# An antibody Fv against an S1 motif domain

A phenylalanine sits on a loop of the S1 motif domain of polyribonucleotide nucleotidyltransferase from Koribacter versatilis, directly beside an aspartate. Together they present an antibody with an aromatic ring to cover and a charge to accommodate.

Target: GKTYLGTVTRLADFGAFVEILPGTDGLLHISEVAEHRIKDVKDELHEGDQVLVKVLAVDGNRIKLSRK

Starting Fv: VH: EVQLVQSGAEVKKPGSSVKVSCKASGGSFRYSAISWVRQAPGQGLEWMGGILLFFDTTNYAQKFQGRVTITADESTSTAYMELSSLRSEDTAVYYCARQPAKPWSEERYSWGQGTLVTVSS VL: NFMLTQPHSVSESPGKTVTISCTRSSGDIDIDIYYWYQQRPGSAPTTVIYRDDNRASGVPDRFSGSIDSSSNSASLTISGLKTEDEADYYCQSDESDPIHRVFGGGTKLTVL

The predicted pose of the binder on its target:
């Protein structure tokens, strides 16, 4: 449930990978980018962007993120 | 360049199962999504399901729910599709396809060479 | 859930322009992204267009993709047709949550 100021490191059609701590990344799935439907992640986010994200779940090294 | 190399052709009897492999080389496997698509002789492309590797979560087309299992092994960069209770209408070429997570100018959607599965009695 | 409908076949002469349509059955065309694949006989598909209108690496600039909200369709346009363009072409889109791929039925392009 914690909120981090993360850096977008990779983009895909299904979402953005965000580094929230050194060496630790999570996936901000396209469904979690905004309250409204997003057509294309690249219209919203770019590599290097700093984004405020909340951790939804941690399953080992699989970290689910949200901007909602 | 990302390459996807699939396992070889198989001949199967009705009621058996087949497991097709798809080995990725180049790029980062962990940050990919892998889809499985089949094509019966003379027919179009039919999506079977896929796996989002970072979450290790799967999604299956309704038609195949209960018969298909998609898995992956990050240590070998290999995805698998297993189709059970085979019927003659499952005769098709099975393709894997990869969506990478390196999307600026190098974003590419790669297809494997295909694996022919023939189901005959 | 929606379907993508393509014409079964199209044909045109070398040097001319052809447009292959991909019509969405429900929901607005522009709420999802669209891909186009080329498949020559006996070969695996290869990506031609990704994310509506971006050409994959190595694809000539005579190939273009577009979206038309008024007809609720995506289109692949090939100008300056060459005989090597003769192939099957598929459009594809996804639902964003959950991810579910939807393919069009395919269009056979003949260059006469």
């Amino acid at each position: 449930g914690k909120t981090y100021l993360g850096t977008v490191t990779r983009l895909a059609d299904f979402g953005a990978f965000v580094e929230i701590l050194p060496g630790t990344d999570g996936l901000l799935h396209i469904s979690e980018v905004a309250e409204h439907r997003i057509k294309d992640v690249k219209d919203e986010l770019h590599e290097g962007d700093q984004v405020l994200v909340k951790v939804l779940a941690v399953d080992g090294n699989r970290i689910k993120l949200s901007r909602k | 360049e990302v390459q996807l190399v699939q396992s070889g052709a198989e001949v199967k009897k009705p009621g058996s199962s087949v497991k097709v492999s798809c080995k990725a080389s180049g790029g980062s496997f962990r940050y990919s999504a892998i889809s499985w698509v089949r094509q019966a002789p003379g027919q179009g492309l039919e999506w079977m399901g896929g796996i989002l590797l970072f979450f290790d979560t799967t999604n299956y087309a309704q038609k195949f729910q209960g018969r298909v299992t998609i898995t992956a092994d990050e240590s070998t960069s290999t995805a698998y599709m297993e189709l059970s209770s085979l019927r003659s209408e499952d005769t098709a070429v099975y393709y894997c396809a990869r969506q990478p997570a390196k999307p600026w100018s190098e974003e590419r959607y790669s297809w494997g060479q295909g694996t022919l599965v023939t189901v005959s009695s | 859930n929606f379907m993508l409908t393509q014409p079964h076949s199209v044909s045109e002469s070398p040097g001319k322009t052809v447009t292959i349509s991909c019509t969405r059955s429900s929901g607005d065309i522009d709420i999802d992204i669209y891909y186009w694949y080329q498949q020559r006989p006996g070969s695996a598909p290869t990506t031609v267009i990704y994310r509506d209108d971006n050409r994959a690496s190595g694809v000539p600039d005579r190939f273009s993709g577009s979206i038309d909200s008024s007809s609720n369709s995506a289109s692949l346009t090939i100008s300056g047709l060459k005989t090597e363009d003769e192939a099957d072409y598929y459009c594809q889109s996804d639902e964003s949550d959950p991810i579910h791929r939807v393919f069009g039925g395919g269009t056979k392009l003949t260059v006469l």

All structures here are computed, and every outcome is a model's assessment of the interface, not a measurement. Numbering is sequential along each chain and follows no antibody scheme. Binder residues carry VH or VL; all others belong to the target.

In the starting design, VH Ala33 and VH Leu52 cover that phenylalanine, Phe14, while VL Tyr35 and VL Arg51 engage its neighbour Asp13. VH also lies against Phe17, Leu27 and Arg62 on the strands, and VL meets the charged loop residues Arg37, Lys39 and Asp40.

## 1. VH Y109R

For the VH Y109R candidate, predicted binding is about the same as at the start. The tyrosine in CDR-H3 has no consistent target partner, whereas arginine forms a salt bridge with Asp13. That carboxylate already has partners, so another may add little. The replacement is not kept.

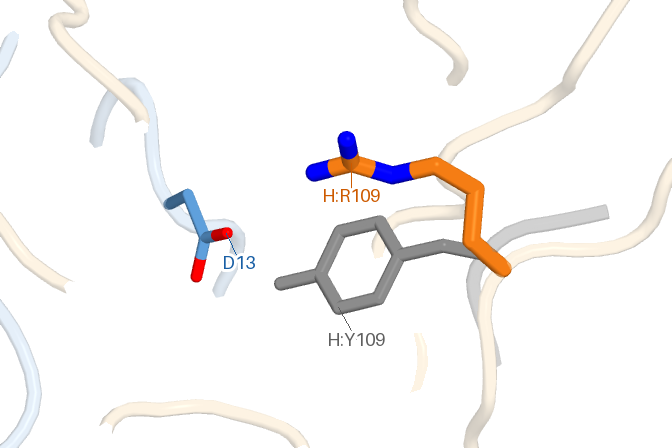
VH Y109R beside Asp13, with the old side chain gray, the new one orange and target residues blue. Each close-up shows one of several predicted models, with close polar atoms joined by dashes; the text goes by what most predictions agree on, which may be fewer bonds.

## 2. VH D56L

The VH D56L candidate is predicted to be a stronger binder than the starting design. Leucine gives up this CDR-H2 position's salt bridge with Arg62 but still rests against it, and Arg62 gains a salt bridge with VH Glu74 and a hydrogen bond to the VH Leu53 backbone. Leucine plausibly suits the arginine's hydrocarbon stem while other groups satisfy its polar atoms. The replacement is carried forward.

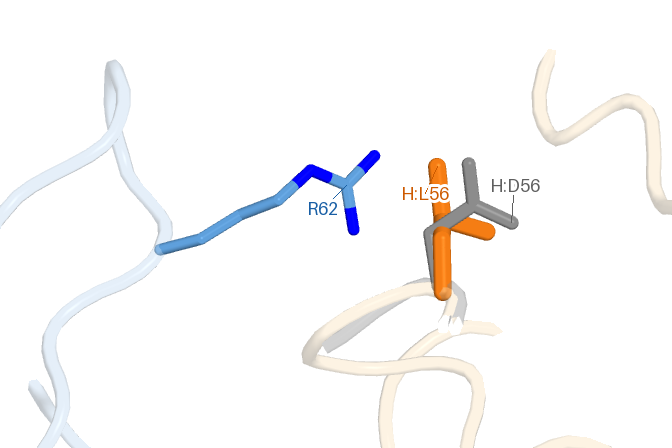
VH D56L beside target Arg62.

## 3. VH F54N

For VH F54N, the computed verdict is a greatly impaired binder. The CDR-H2 phenylalanine lies against Phe17, Asp25, Gly26, Leu27 and Arg62; with asparagine, the Fv cannot be placed reliably. A small polar amide probably cannot cover this largely nonpolar surface, and phenylalanine stays.

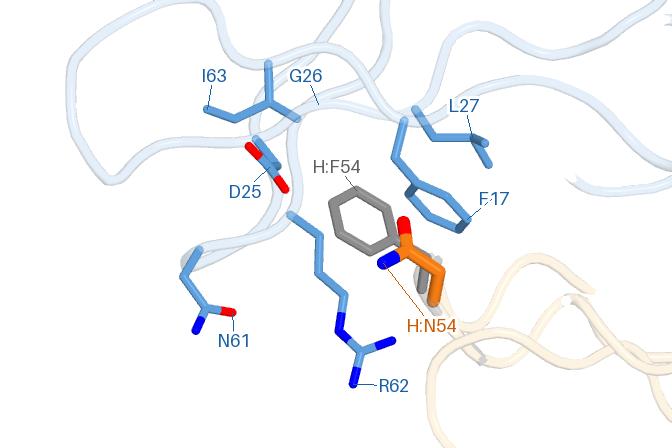
VH F54N among target Phe17, Gly26, Leu27 and Arg62.

## 4. VL D30S/S96N

Placed in the best design so far, VL D30S/S96N shifts predicted binding favorably. In CDR-L1, VL Ser30 trades the aspartate's salt bridge with Lys39 for a hydrogen bond from its own backbone. In CDR-L3, the old serine hydrogen-bonds to Arg37, whereas VL Asn96 nestles against Asp13 and Phe14, hydrogen-bonds to the Asp13 backbone and uses its own backbone to bond to His29. The amide appears well matched to this loop, but neither replacement is tested alone. Both are kept.

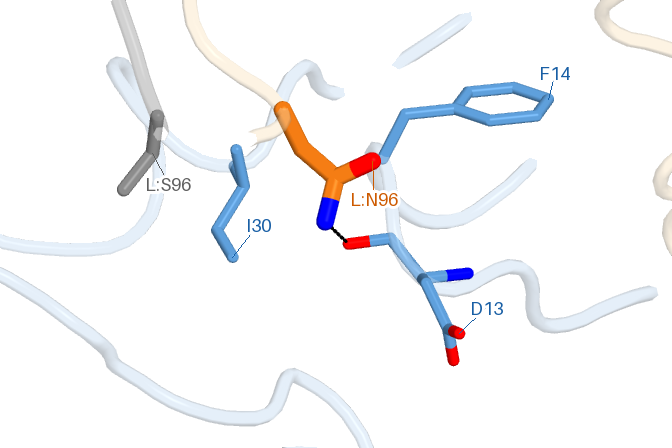
VL S96N near target Asp13, Phe14 and Ile30, with the old binder laid onto the new pose.

## 5. VH F54D

With VH F54D, the interface is predicted to bind far worse. No dependable complex emerges once the ring covering Phe17, Gly26, Leu27 and Arg62 is gone. Aspartate could in principle pair with Arg62, but like asparagine it is probably too small and polar for this patch. It is set aside.

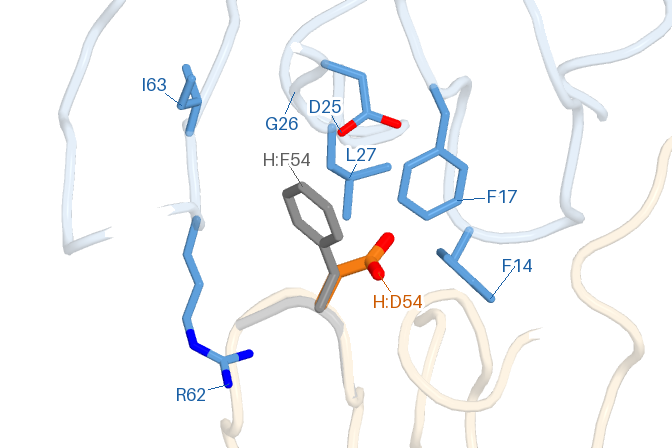
VH F54D laid onto the earlier design's pose, near target Phe17, Leu27 and Arg62.

## 6. VH S28R/L52F

The VH S28R/L52F candidate is modelled as a much weaker binder than the best design so far. VH Ser28 in CDR-H1 only grazes Arg10, while VH Leu52 in CDR-H2 fits against Phe14 and Leu27. The new arrangement is uncertain, so repulsion from Arg10 and crowding by the larger ring both remain possible causes. Neither replacement is kept.

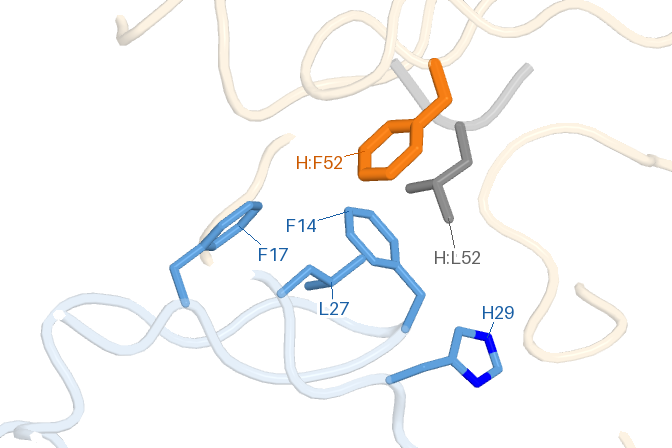
VH L52F near target Phe14, Phe17, Leu27 and His29.

## 7. VH Q99T/A101L

The prediction for VH Q99T/A101L is a severely impaired binder. In CDR-H3, VH Gln99 touches and hydrogen-bonds to Asp13, and VH Ala101 sits against Ala12 and Phe17. The candidate has no well-defined placement and is dropped. Threonine may be too short to reach, or leucine too large to fit.

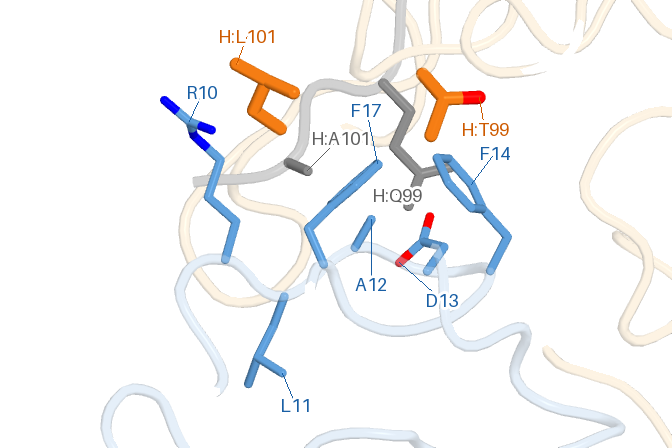
VH Q99T/A101L near target Ala12, Asp13 and Phe17.

## 8. VL D94Y

VL D94Y leaves predicted binding about where it was. Tyrosine removes a CDR-L3 negative charge near Asp13 and instead touches and hydrogen-bonds to it, while VL Pro98 gains packing. However, VL Arg51 and VL Asn96 lose their polar links to Asp13, and VL Ile31 loses its hydrogen bond to Arg37. Gains and losses seem to cancel, and aspartate stays.

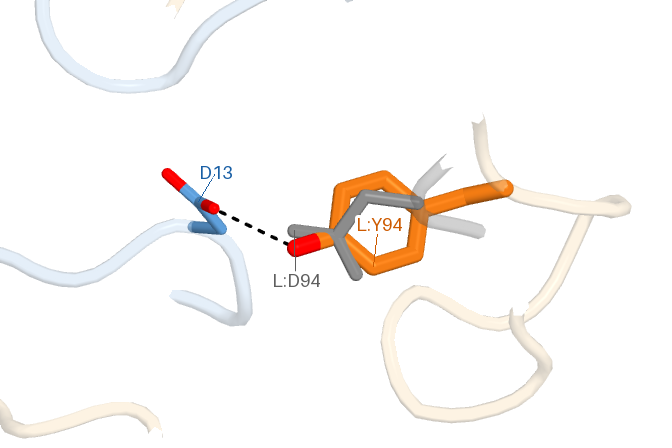
VL D94Y beside target Asp13.

## 9. VH L52G/VL R51S

For VH L52G/VL R51S, the modelled interface binds far worse. Glycine removes the side chain that meets Phe14 and Leu27. Serine removes the CDR-L2 charge that pairs with Asp13 and Asp40, though it also lies near the like-charged Lys42. Either loss could explain why no trustworthy complex is found, and both replacements are discarded.

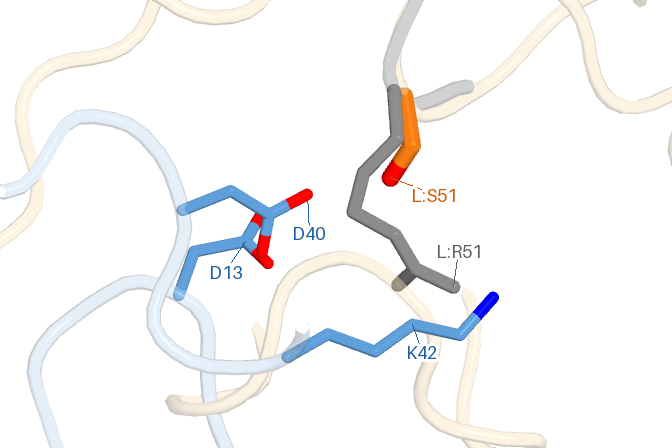
VL R51S laid onto the earlier design's pose, near target Asp13, Asp40 and Lys42.

## 10. VH F55L/VL N96I

The VH F55L/VL N96I candidate is expected to be a far weaker binder than the best design so far. VH Leu55 in CDR-H2 retains the ring's partners, Leu27 and Lys64, and adds Arg62. VL Ile96 still touches Asp13 and Phe14 and reaches Ile30, but the hydrogen bonds to Asp13 and His29 disappear. Lost polar bonding or lost aromatic surface may outweigh the added contacts. The pair is not kept.

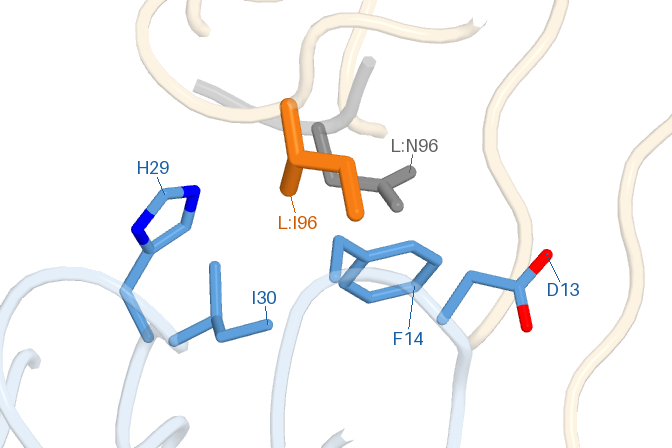
VL N96I among target Asp13, Phe14, His29 and Ile30.

## 11. VH L52I/VL I33Y

For VH L52I/VL I33Y, the computed verdict is a strongly impaired binder. VH Ile52 keeps Phe14 but loses Leu27. In CDR-L1, VL Tyr33 preserves contact with Lys39 and Asp40 and adds a hydrogen bond to the latter, while VL Asn96 loses its bond to His29. Altered branching in VH or extra bulk in VL may disturb the fit. Both are set aside.

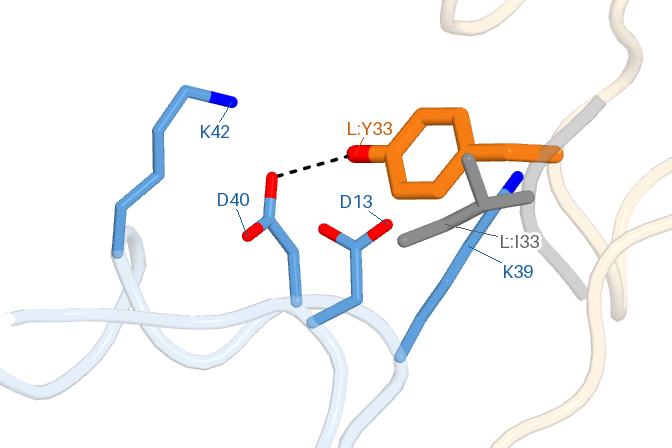
VL I33Y near target Lys39, Asp40 and Lys42.

## 12. VH L56I/VL D97Q

In the best design so far, VH L56I/VL D97Q leaves modelled binding essentially unchanged. Isoleucine rests on Arg62 as leucine does. In CDR-L3, VL Gln97 keeps Ser31 and exchanges His29 for Ile30, while VL Asn96 loses its packing against Asp13. Both positions appear to tolerate these modest replacements, which are not carried forward.

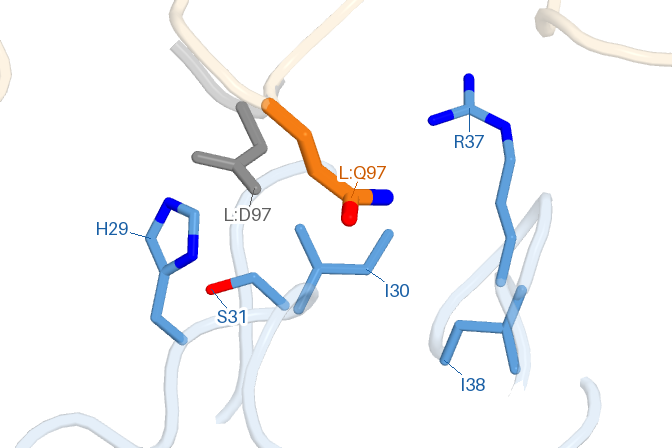
VL D97Q near target His29, Ile30 and Ser31.

## 13. VH K102L

With VH K102L, the interface is predicted to bind better. Lysine and leucine make the same main-chain hydrogen bond from CDR-H3 to the Leu11 backbone, and elsewhere VL Arg51 loses its salt bridge with Asp13. These contacts do not explain the gain, although removing a positive charge near Arg10 might help. Leucine is kept.

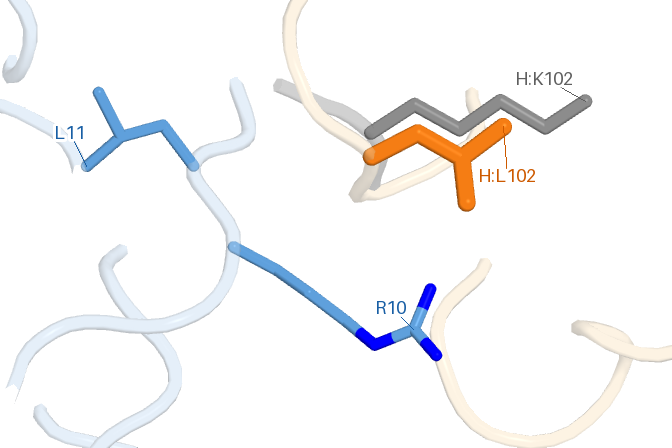
VH K102L beside target Arg10 and Leu11.

## 14. VL I31G/E95D

The VL I31G/E95D candidate is predicted to be a much weaker binder than the best design so far. Glycine in CDR-L1 keeps the backbone hydrogen bond to Arg37 but loses isoleucine's packing against it. Neither acid at VL position 95 in CDR-L3 consistently meets the target, and packing is lost elsewhere in both CDR3 loops. Glycine may loosen its loop, but an indirect effect of the shorter acid cannot be excluded. Both are dropped.

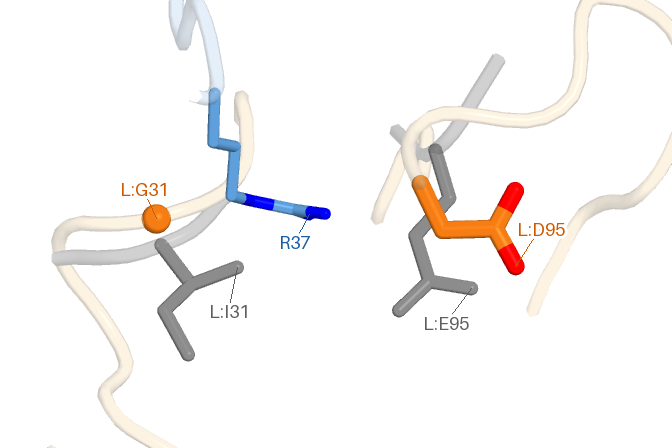
VL I31G/E95D with target Arg37.

## 15. VH Y31W/L52F

The prediction for VH Y31W/L52F is a greatly impaired binder. VH Tyr31 in CDR-H1 lies against Arg10, Phe17 and Asp25 and hydrogen-bonds to Asp25, while VH Leu52 meets Phe14 and Leu27. With both enlarged, the docking is unresolved. Crowding at either position, or the missing hydroxyl, could be responsible. Neither replacement is kept.

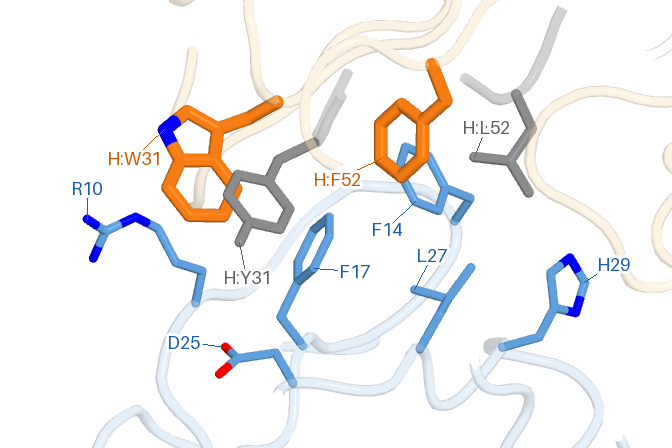
VH Y31W/L52F near target Arg10, Phe14, Phe17, Asp25 and Leu27.

## 16. VH P103D

VH P103D shifts predicted binding very unfavorably. The CDR-H3 proline rests against Glu47, and the aspartate candidate yields no reliable placement. A carboxylate probably repels Glu47, and the loop may also miss proline's rigidity. Proline stays.

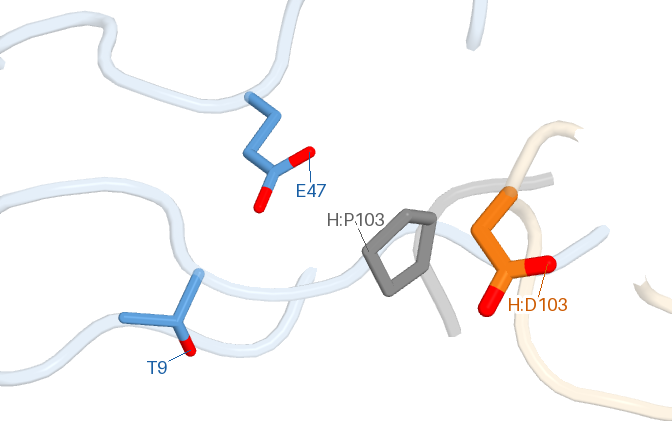
VH P103D laid onto the earlier design's pose, near target Thr9 and Glu47.

## The resulting design and the target's preferences

The best design overall is candidate 13, carrying VH D56L/K102L and VL D30S/S96N. Its interface is confidently modelled, and it is predicted to bind far better than the starting Fv.

Final Fv: VH: EVQLVQSGAEVKKPGSSVKVSCKASGGSFRYSAISWVRQAPGQGLEWMGGILLFFLTTNYAQKFQGRVTITADESTSTAYMELSSLRSEDTAVYYCARQPALPWSEERYSWGQGTLVTVSS VL: NFMLTQPHSVSESPGKTVTISCTRSSGDISIDIYYWYQQRPGSAPTTVIYRDDNRASGVPDRFSGSIDSSSNSASLTISGLKTEDEADYYCQSDENDPIHRVFGGGTKLTVL

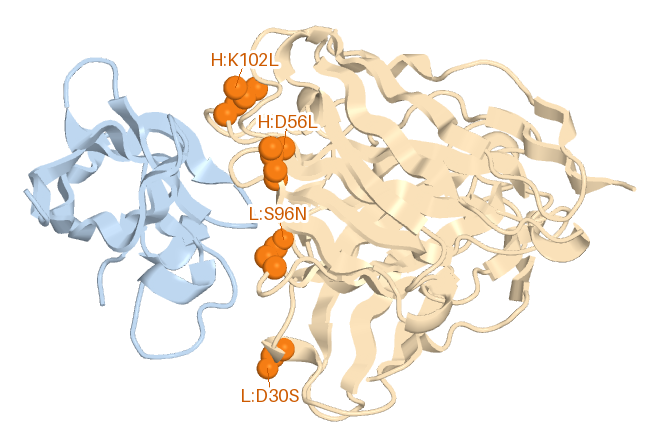
The whole final complex, with the target pale blue, the binder pale orange and side chains that differ from the start as orange spheres.

The predictions favor a closely fitted nonpolar cover over Phe14, Phe17 and Leu27. VH Phe54 has the clearest support, since small polar replacements fare very poorly. VH Leu52, VH Tyr31, VH Phe55 and the small VH Ala101 also seem worth preserving, although that evidence comes from paired replacements. Leucine is favored over the original charged residues at VH positions 56 and 102, and proline over aspartate at VH position 103, facing Glu47.

On the polar side, the favored design pairs VL Ser30 with a hydrogen-bonding VL Asn96, and retains VL Ile31 against Arg37 and VL Arg51 opposite Asp40. Further side-chain partners for Asp13 bring no predicted gain. The predictions argue against polar groups on the hydrophobic patch, an acid beside Glu47 and, more tentatively, enlarging snug side chains or cutting them back to glycine.